A nanobody against a class I SAM-dependent methyltransferase

The target was a class I SAM-dependent methyltransferase, or possibly one domain of it, with this sequence: MNKKEHWETVYGTKTPEEVSWTQEVPQISLELIHSLSLKKNSKIIDVGGGNSKLVDFLLDEGFEDITVLDISGKALERAKKRLGEHANKVTWIETDIISFQPKENYDLWHDRAAFHFLTEPEQIQSYVDLVNEWVKGHVIIGTFSENGPEKCSGLSIKQYSPEQMEATFQKFEKMGCQTENHQTPFGTTQHFLFCRFKRRV

The starting binder was a 117-residue nanobody: QVQLQESGGGLVQAGGSLRLSCKASGITSSIVVTTWYRQAPGKERELVALIYNRGIPLTVDSVKGRFTISRDNVQNTVYLEMNNLKPEDTAVYYCNAYSRADNQDYWGQGTQVTVSS

Co-folded model of the target and the binder:
């Protein structure tokens, strides 16, 4: 089963309470985004955002240019349904991230738990090339840490340390990293690493 | 159309406490988030804490554990409880409310907090 078929099946058959990545409030992502002091017209992309509620909070704060990208059209449709008429304020992109062809530069590239599914060096490099070319501001990346799971949803993932994350995004200055113990709906814990980067001047 | 009035600032010794208030009037049902900012002399304005209309609070790391933001739905007032104050907390504190219906930020006039060593 290819990755698109996998994710479409997950979102076609499972509720938010039946998947491990569900967050009612994306606390760490919001804290990191707030640390950036972005203008309300900043161009923001949530890569692998899916059915995440991050977009809901960003809209509540008055951000005007939000893109949510995911490989699963079903995940995006759940988010659109939740937002109702406000979904018209968001740019929705259904694509595999490694096939994504941006049209404009981004001020913030946010990715929680999508990047770590890229386990092959050429896939990782393709992602990094996109970030290097199209992100002129900030990057926030959340992955499983070295103390986190080695798989998610039955798929292999790549764990990261702060040092590995810094080595990956060399066009950017690492501004800091922090960890999170994410509590799954099943009562288990997944250890995340979040790192924030700023484009080198 | 929203008007904001800050109060509760003043002079306090290090280790002390203050409670700032941001009272909203006008069409307050349109407010989706209220934010406290501060600006020290010669510094850029920085976010301190915010509270969403759902009552979810968020504070920045530098004040986490010392500052608490809360909302009184009856009074249409958002509070910033500031404990264990330090000289570096000295700043003008501003209240901001974002109205999604108006697509506009509203600002208070600011209230001075001065923490002596």
């Amino acid at each position: 089963m290819n990755k698109k078929e996998h994710w479409e099946t997950v979102y076609g058959t499972k509720t938010p309470e039946e998947v491990s990545w569900t967050q009612e409030v994306p606390q760490i992502s919001l804290e990191l985004i707030h640390s950036l002091s972005l203008k309300k017209n900043s161009k923001i992309i949530d890569v692998g955002g899916g059915n995440s509620k991050l977009v809901d909070f960003l809209l509540d704060e008055g951000f005007e240019d939000i893109t949510v990208l995911d490989i699963s059209g079903k995940a995006l449709e759940r988010a659109k349904k939740r937002l109702g008429e406000h979904a018209n304020k968001v740019t929705w992109i259904e694509t595999d991230i490694i096939s994504f062809q941006p049209k404009e530069n981004y001020d913030l590239w946010h990715d929680r738990a999508a990047f770590h599914f890229l386990t092959e060096p050429e896939q990782i490099q393709s992602y990094v090339d996109l970030v290097n070319e199209w992100v002129k501001g900030h990057v926030i990346i959340g992955t499983f840490s070295e103390n986190g799971p080695e798989k998610c949803s039955g798929l292999s993932i790549k764990q990261y340390s702060p040092e590995q994350m810094e080595a990956t995004f060399q066009k950017f200055e690492k501004m800091g990293c922090q960890t999170e113990n994410h509590q799954t709906p099943f009562g288990t814990t997944q250890h995340f690493l979040f790192c924030r980067f700023k484009r080198r001047v | 159309q929203v008007q904001l009035q800050e109060s509760g600032g003043g002079l306090v010794q290090a280790g002390g406490s203050l409670r700032l208030s941001c009272k909203a009037s006008g069409i307050t049902s349109s407010i989706v988030v209220t934010t406290w900012y501060r600006q020290a002399p010669g510094k850029e304005r920085e976010l301190v804490a915010l509270i969403y209309n759902r009552g979810i609070p968020l504070t920045v790391d530098s004040v986490k554990g010392r500052f608490t933001i809360s909302r009184d739905n009856v009074q249409n007032t958002v509070y910033l409880e500031m404990n264990n104050l330090k000289p570096e907390d000295t700043a003008v504190y501003y209240c901001n409310a974002y109205s999604r219906a108006d697509n506009q930020d509203y600002w208070g006039q600011g209230t001075q907090v001065t923490v002596s060593s």

Residues are numbered sequentially along each chain, not by an antibody scheme. The site included a helical stretch of the target bearing Leu30, Glu31 and His34, a second bearing Phe57, Asp60 and Glu61, and nearby loop residues such as Val25, Lys40 and Gly62. At the start, the nanobody's CDR2 lay across both helical stretches, CDR3 sat around the target's Asp60 to Gly62, and CDR1 and the framework added further contacts.

All structures and outcomes here were computed, not measured. Each mutant was compared with the parent, meaning the best design up to that point.

1. Asp105 to Glu lengthened an acidic side chain in CDR3 that only grazed the target's Lys40. The mutant scored about level with the parent and was not kept. Glu also just brushed the lysine, so the extra methylene brought no new interaction.

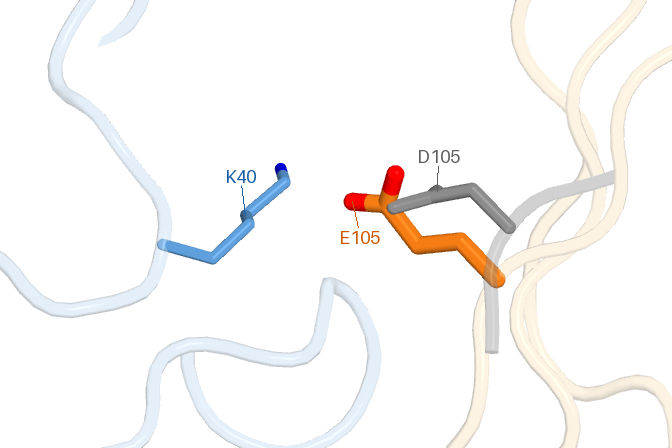
Asp105 to Glu beside the target's Lys40, with the old side chain in gray, the new one in orange and target residues in blue. Throughout, dashed lines are the polar contacts of just the one model drawn; the discussion ignores those that don't recur across predictions.

2. Thr59 to Ser removed a methyl group from a CDR2 residue in marginal contact with the target's Glu31. The prediction hardly moved, and the parent stayed. Ser made the same faint contact, suggesting that the methyl contributed little.

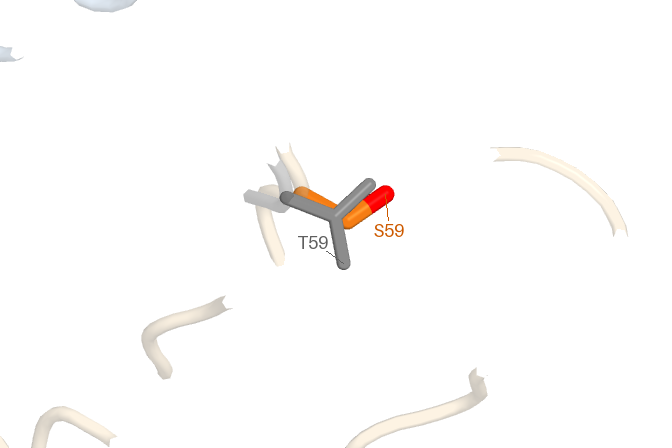
Thr59 to Ser, with no target residue near enough to be drawn.

3. Pro57 to Ile replaced a CDR2 proline that lay just within reach of the target's Gln27. This mutant came out ahead in the prediction and became the parent. Ile57 had no consistent contact with the target, but the interface shifted around it. The binder's Leu47 now packed against the target's Glu31, while its Tyr98 packed against the target's Lys40 and its Asp105 formed a salt bridge to that lysine. The target's Glu31 lost both a salt bridge with the binder's Lys64 and an unfavorable approach to the binder's Asp61. Another like-charge pairing, binder Arg100 with target Lys89, also disappeared. Proline restricts the backbone, so replacing it may have let the nanobody settle differently.

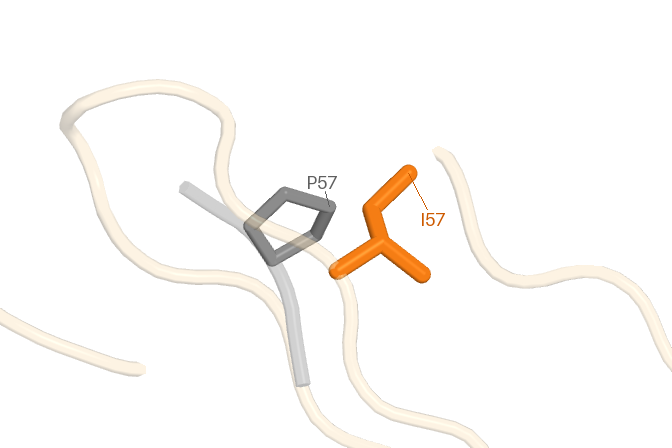
Pro57 to Ile, with no target residue close enough to appear.

4. Tyr52 to Val shortened a CDR2 residue that hydrogen-bonded to the target's His34 and Glu61 and packed against its Phe57 and Glu61. The mutant scored far below the parent and was dropped. It could not be placed on the target with confidence. Valine has neither the ring nor the hydroxyl, and probably could not link the two helical stretches as tyrosine had.

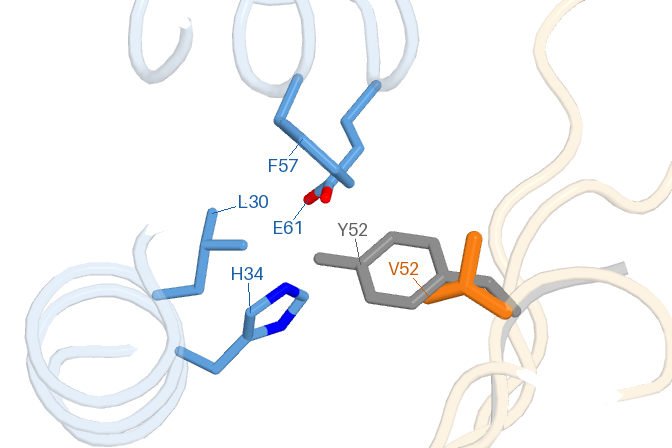
Tyr52 to Val, overlaid on the parent's pose, with the target's Leu30, His34, Phe57 and Glu61.

5. Arg100 to Lys exchanged one positive charge for another in CDR3, where arginine packed against the target's Asp60 and formed a salt bridge with it. The lysine version scored above the parent and took its place. It kept the salt bridge without the packing. Its smaller charged group may have fitted more easily, but the contacts did not explain the gain.

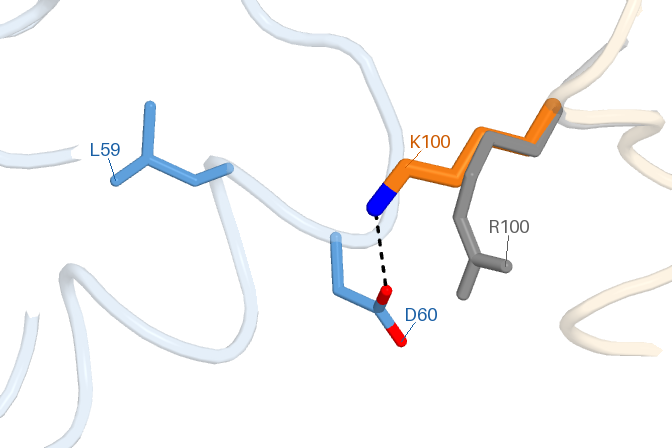
Arg100 to Lys next to the target's Leu59 and Asp60.

6. Ile57 to Lys put a charge at a CDR2 position that had no lasting contact with the target. The mutant came out behind, so Ile remained. Lys found no stable partner either, leaving the cause unclear. An effect on the local shape of CDR2 was one possibility.

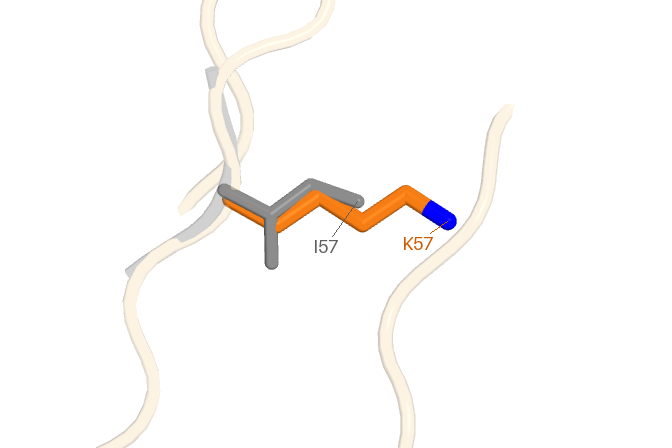
Ile57 to Lys, with no target residue within drawing distance.

7. Thr35 to Arg placed a long, basic side chain in CDR1, where threonine lightly touched the target's His34. It scored below the parent and was set aside. Arginine packed against and hydrogen-bonded to His34 and formed a salt bridge with the target's Glu61, but it also came close to the target's positive Lys40. Repulsion or crowding may have outweighed the new bonds. More contacts did not guarantee a better design.

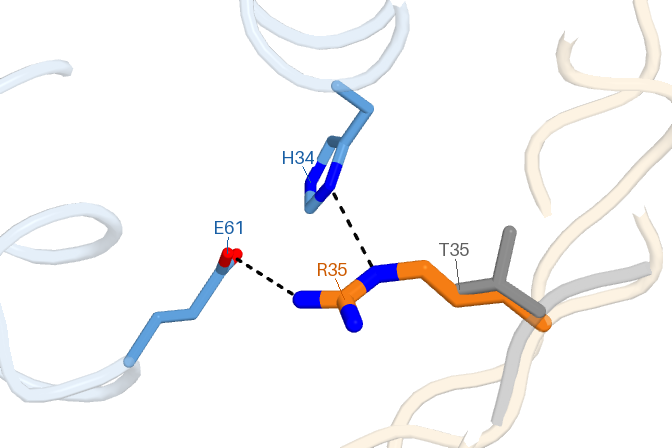
Thr35 to Arg with the target's His34 and Glu61.

8. Leu58 to Ile moved the branch point of a CDR2 side chain that packed against the target's Gln27, Leu30 and Glu31. The prediction put this mutant ahead, and it became the new parent. Ile kept the same partners. In the framework, Leu47 gained packing against the target's Ser35 and Val60 against its Glu31, while the binder's Val32 lost contact with the target's Asp60. Branching nearer the backbone perhaps allowed the framework to sit closer to the helix.

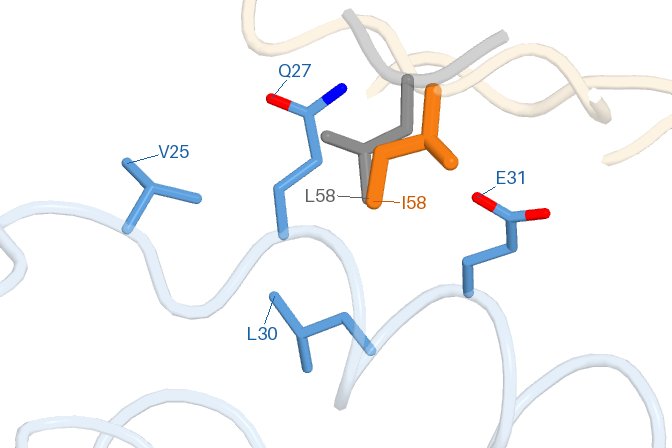
Leu58 to Ile among the target's Val25, Gln27, Leu30 and Glu31.

9. Asp105 to Phe put an aromatic ring in place of the CDR3 carboxylate that now formed a salt bridge with the target's Lys40. The mutant fell far behind the parent and was discarded. No reliable pose emerged. Loss of the charge pair was a likely cause, and the ring's bulk may have added to it.

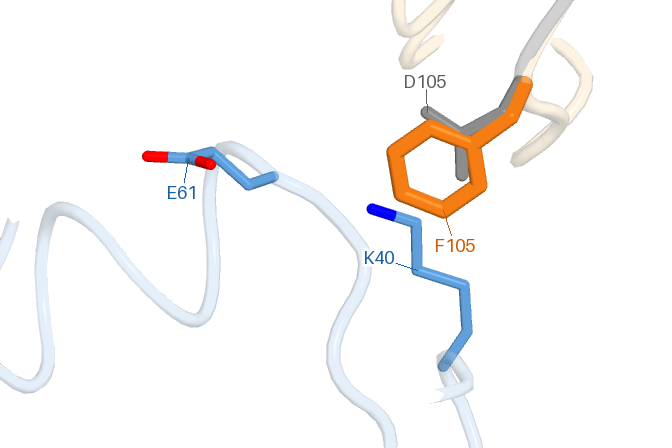
Asp105 to Phe, superimposed on the parent's pose, with the target's Lys40 and Glu61.

10. Asn103 to Gln extended a CDR3 amide that hydrogen-bonded to the target's Glu64. Mutant and parent came out about even, and Asn was retained. Gln made no persistent contact, while the binder's Val32 returned to the target's Asp60. Either the hydrogen bond mattered little or the regained packing offset its loss.

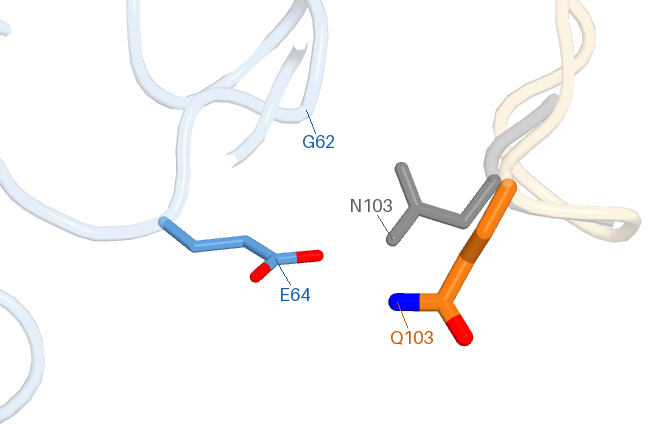
Asn103 to Gln near the target's Gly62 and Glu64.

11. Thr35 to Ser trimmed the CDR1 residue that skimmed the target's His34. This mutant scored below the parent and was not carried forward. The serine had no regular target contact. The binder's Leu47 also lost its packing against the target's His34 and Ser35, and its Tyr98 no longer packed against the target's Gly62. Threonine may have supported these neighbors, with a size that suited the space better than either Ser or Arg.

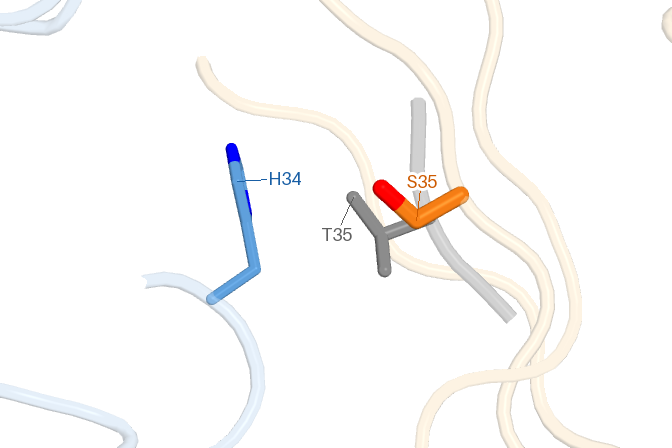
Thr35 to Ser beside the target's His34.

12. Asp105 to Gln offered a neutral, polar replacement for the residue paired with the target's Lys40. It came out far behind and was dropped. Gln packed against the lysine but could form no salt bridge. The binder's Val32 and Tyr98 picked up packing against the target's Asp60, and Ile57 gained a backbone hydrogen bond with the target's Gln27. However, the framework's Tyr37 lost its hydrogen bond to the backbone of the target's His34, and Leu47 left the target's Glu31 and Ser35. The charge pair had apparently helped hold the whole nanobody in position.

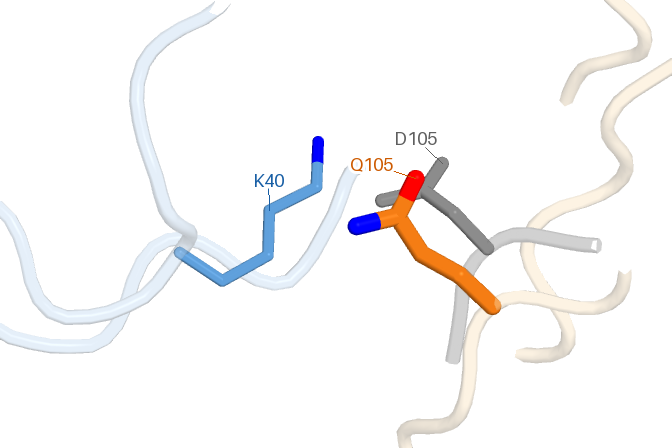
Asp105 to Gln with the target's Lys40.

13. Val33 to Thr swapped a methyl for a hydroxyl on a CDR1 residue packed against the target's Glu61. The prediction placed the mutant behind the parent, which stayed. Thr kept that packing. The binder's Val32 gained contact with the target's Asp60, and its Leu47 lost the target's Ser35. Because Thr and Val have similar shapes, the cost may have come from covering a polar group without giving it a hydrogen bond to the target.

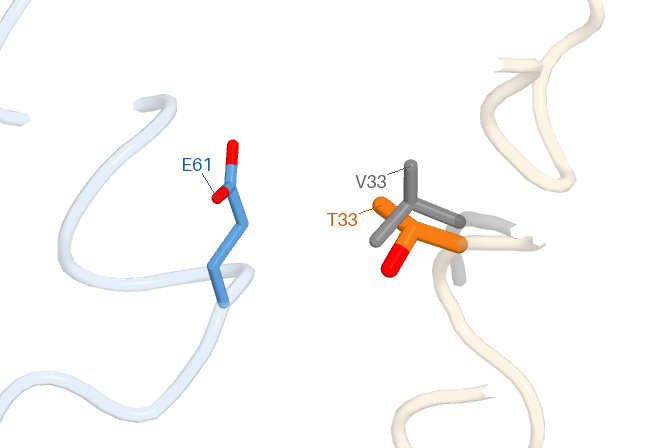
Val33 to Thr against the target's Glu61.

14. Val33 to Asn introduced an amide where the same valine rested on the target's Glu61. It scored below the parent, and Val was kept. Asn only brushed the target's His34 and Glu61. Together with the threonine result, this suggested that the position favored a compact nonpolar side chain, even beside an acidic residue.

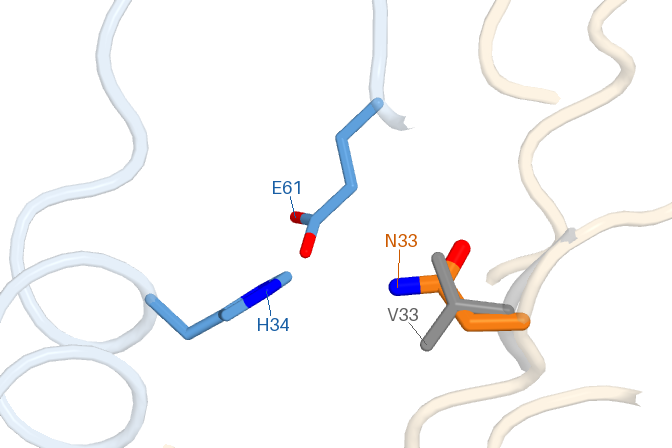
Val33 to Asn near the target's His34 and Glu61.

15. Tyr98 to His shrank a CDR3 ring that packed against the target's Lys40, Glu61 and Gly62 and hydrogen-bonded to the Gly62 backbone. The mutant scored far below the parent and was discarded. His still packed against Lys40 and Glu61, but it lost Gly62 and bonded to the Glu61 backbone instead. The binder's Asn103 took up packing and a backbone hydrogen bond at the target's Gly62, and its Val32 met the target's Asp60. These substitutes seemingly could not replace tyrosine's reach and broader surface.

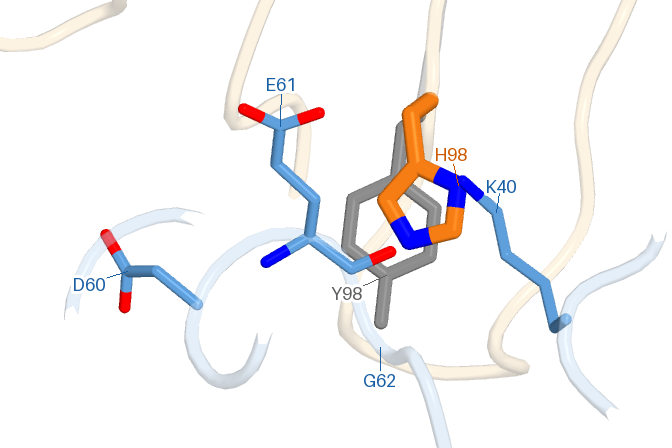
Tyr98 to His with the target's Lys40, Asp60, Glu61 and Gly62.

16. Asp105 to Glu repeated the first mutation, now in a parent whose aspartate formed a salt bridge with the target's Lys40. The mutant came out behind, and Asp stayed. Glu barely reached the lysine, although the binder's Val32 regained the target's Asp60. The swap had probably been harmless earlier because there was no salt bridge to lose. Here length appeared to matter as well as charge, though Glu cost less than Gln or Phe.

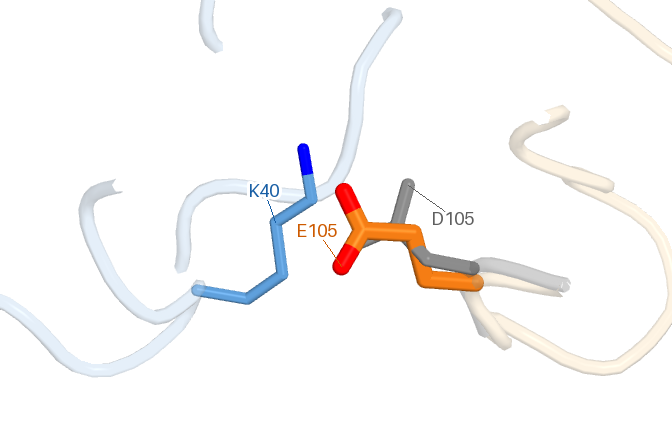
Asp105 to Glu alongside the target's Lys40.

17. Leu50 to His put a polar ring at a CDR2 position that packed against the target's His34. The mutant came out far behind and was not kept. The prediction gave it no trustworthy placement. A rigid imidazole may have fitted poorly where leucine had offered a nonpolar surface to the target's histidine.

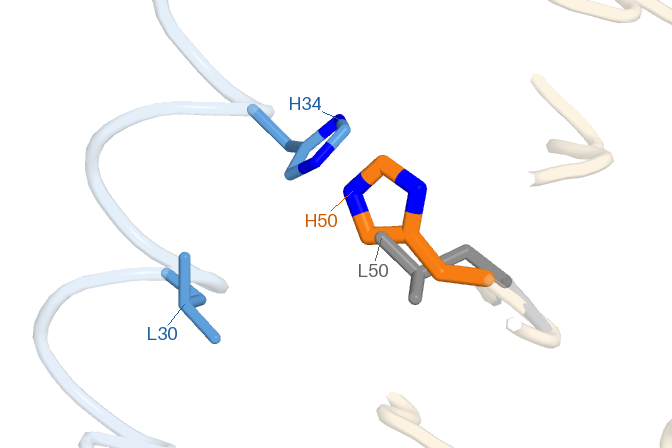
Leu50 to His, laid onto the parent's pose, with the target's Leu30 and His34.

The best design was mutant 8, which carried Pro57 to Ile, Arg100 to Lys and Leu58 to Ile. It scored far above the starting nanobody, and its interface was predicted with confidence. Its sequence was: QVQLQESGGGLVQAGGSLRLSCKASGITSSIVVTTWYRQAPGKERELVALIYNRGIIITVDSVKGRFTISRDNVQNTVYLEMNNLKPEDTAVYYCNAYSKADNQDYWGQGTQVTVSS

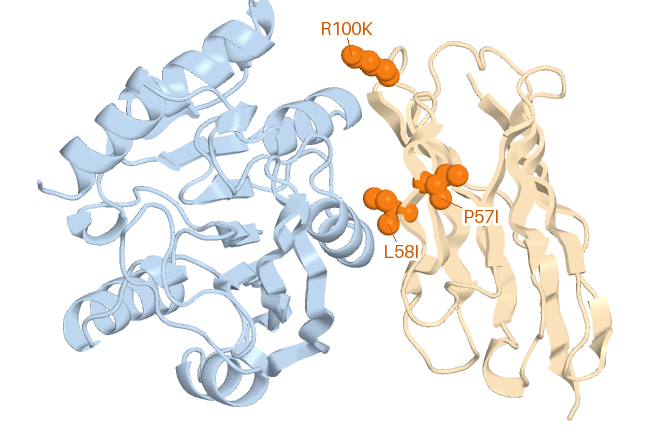
The final complex, with the target in pale blue, the nanobody in pale orange and the side chains that differ from the start as orange spheres.

For this target, the predictions favored two binder tyrosines that combined packing with hydrogen bonding: Tyr52 among the target's His34, Phe57 and Glu61, and Tyr98 across its Lys40, Glu61 and Gly62. They also favored nonpolar packing, with Leu50 on the target's His34, Val33 on its Glu61 and Ile58 along its Gln27, Leu30 and Glu31. Charge pairs did best with Asp105 facing the target's Lys40 and Lys100 facing its Asp60. The binder's Ile57 and Thr35 beat the alternatives tried despite little direct contact, whereas positions 59 and 103 tolerated conservative changes.

The changes to avoid, by these predictions, were shrinking either tyrosine, making binder positions 33 or 50 polar, putting Lys at 57, replacing Thr35 with Arg or Ser, and lengthening or neutralizing Asp105 once its salt bridge had formed.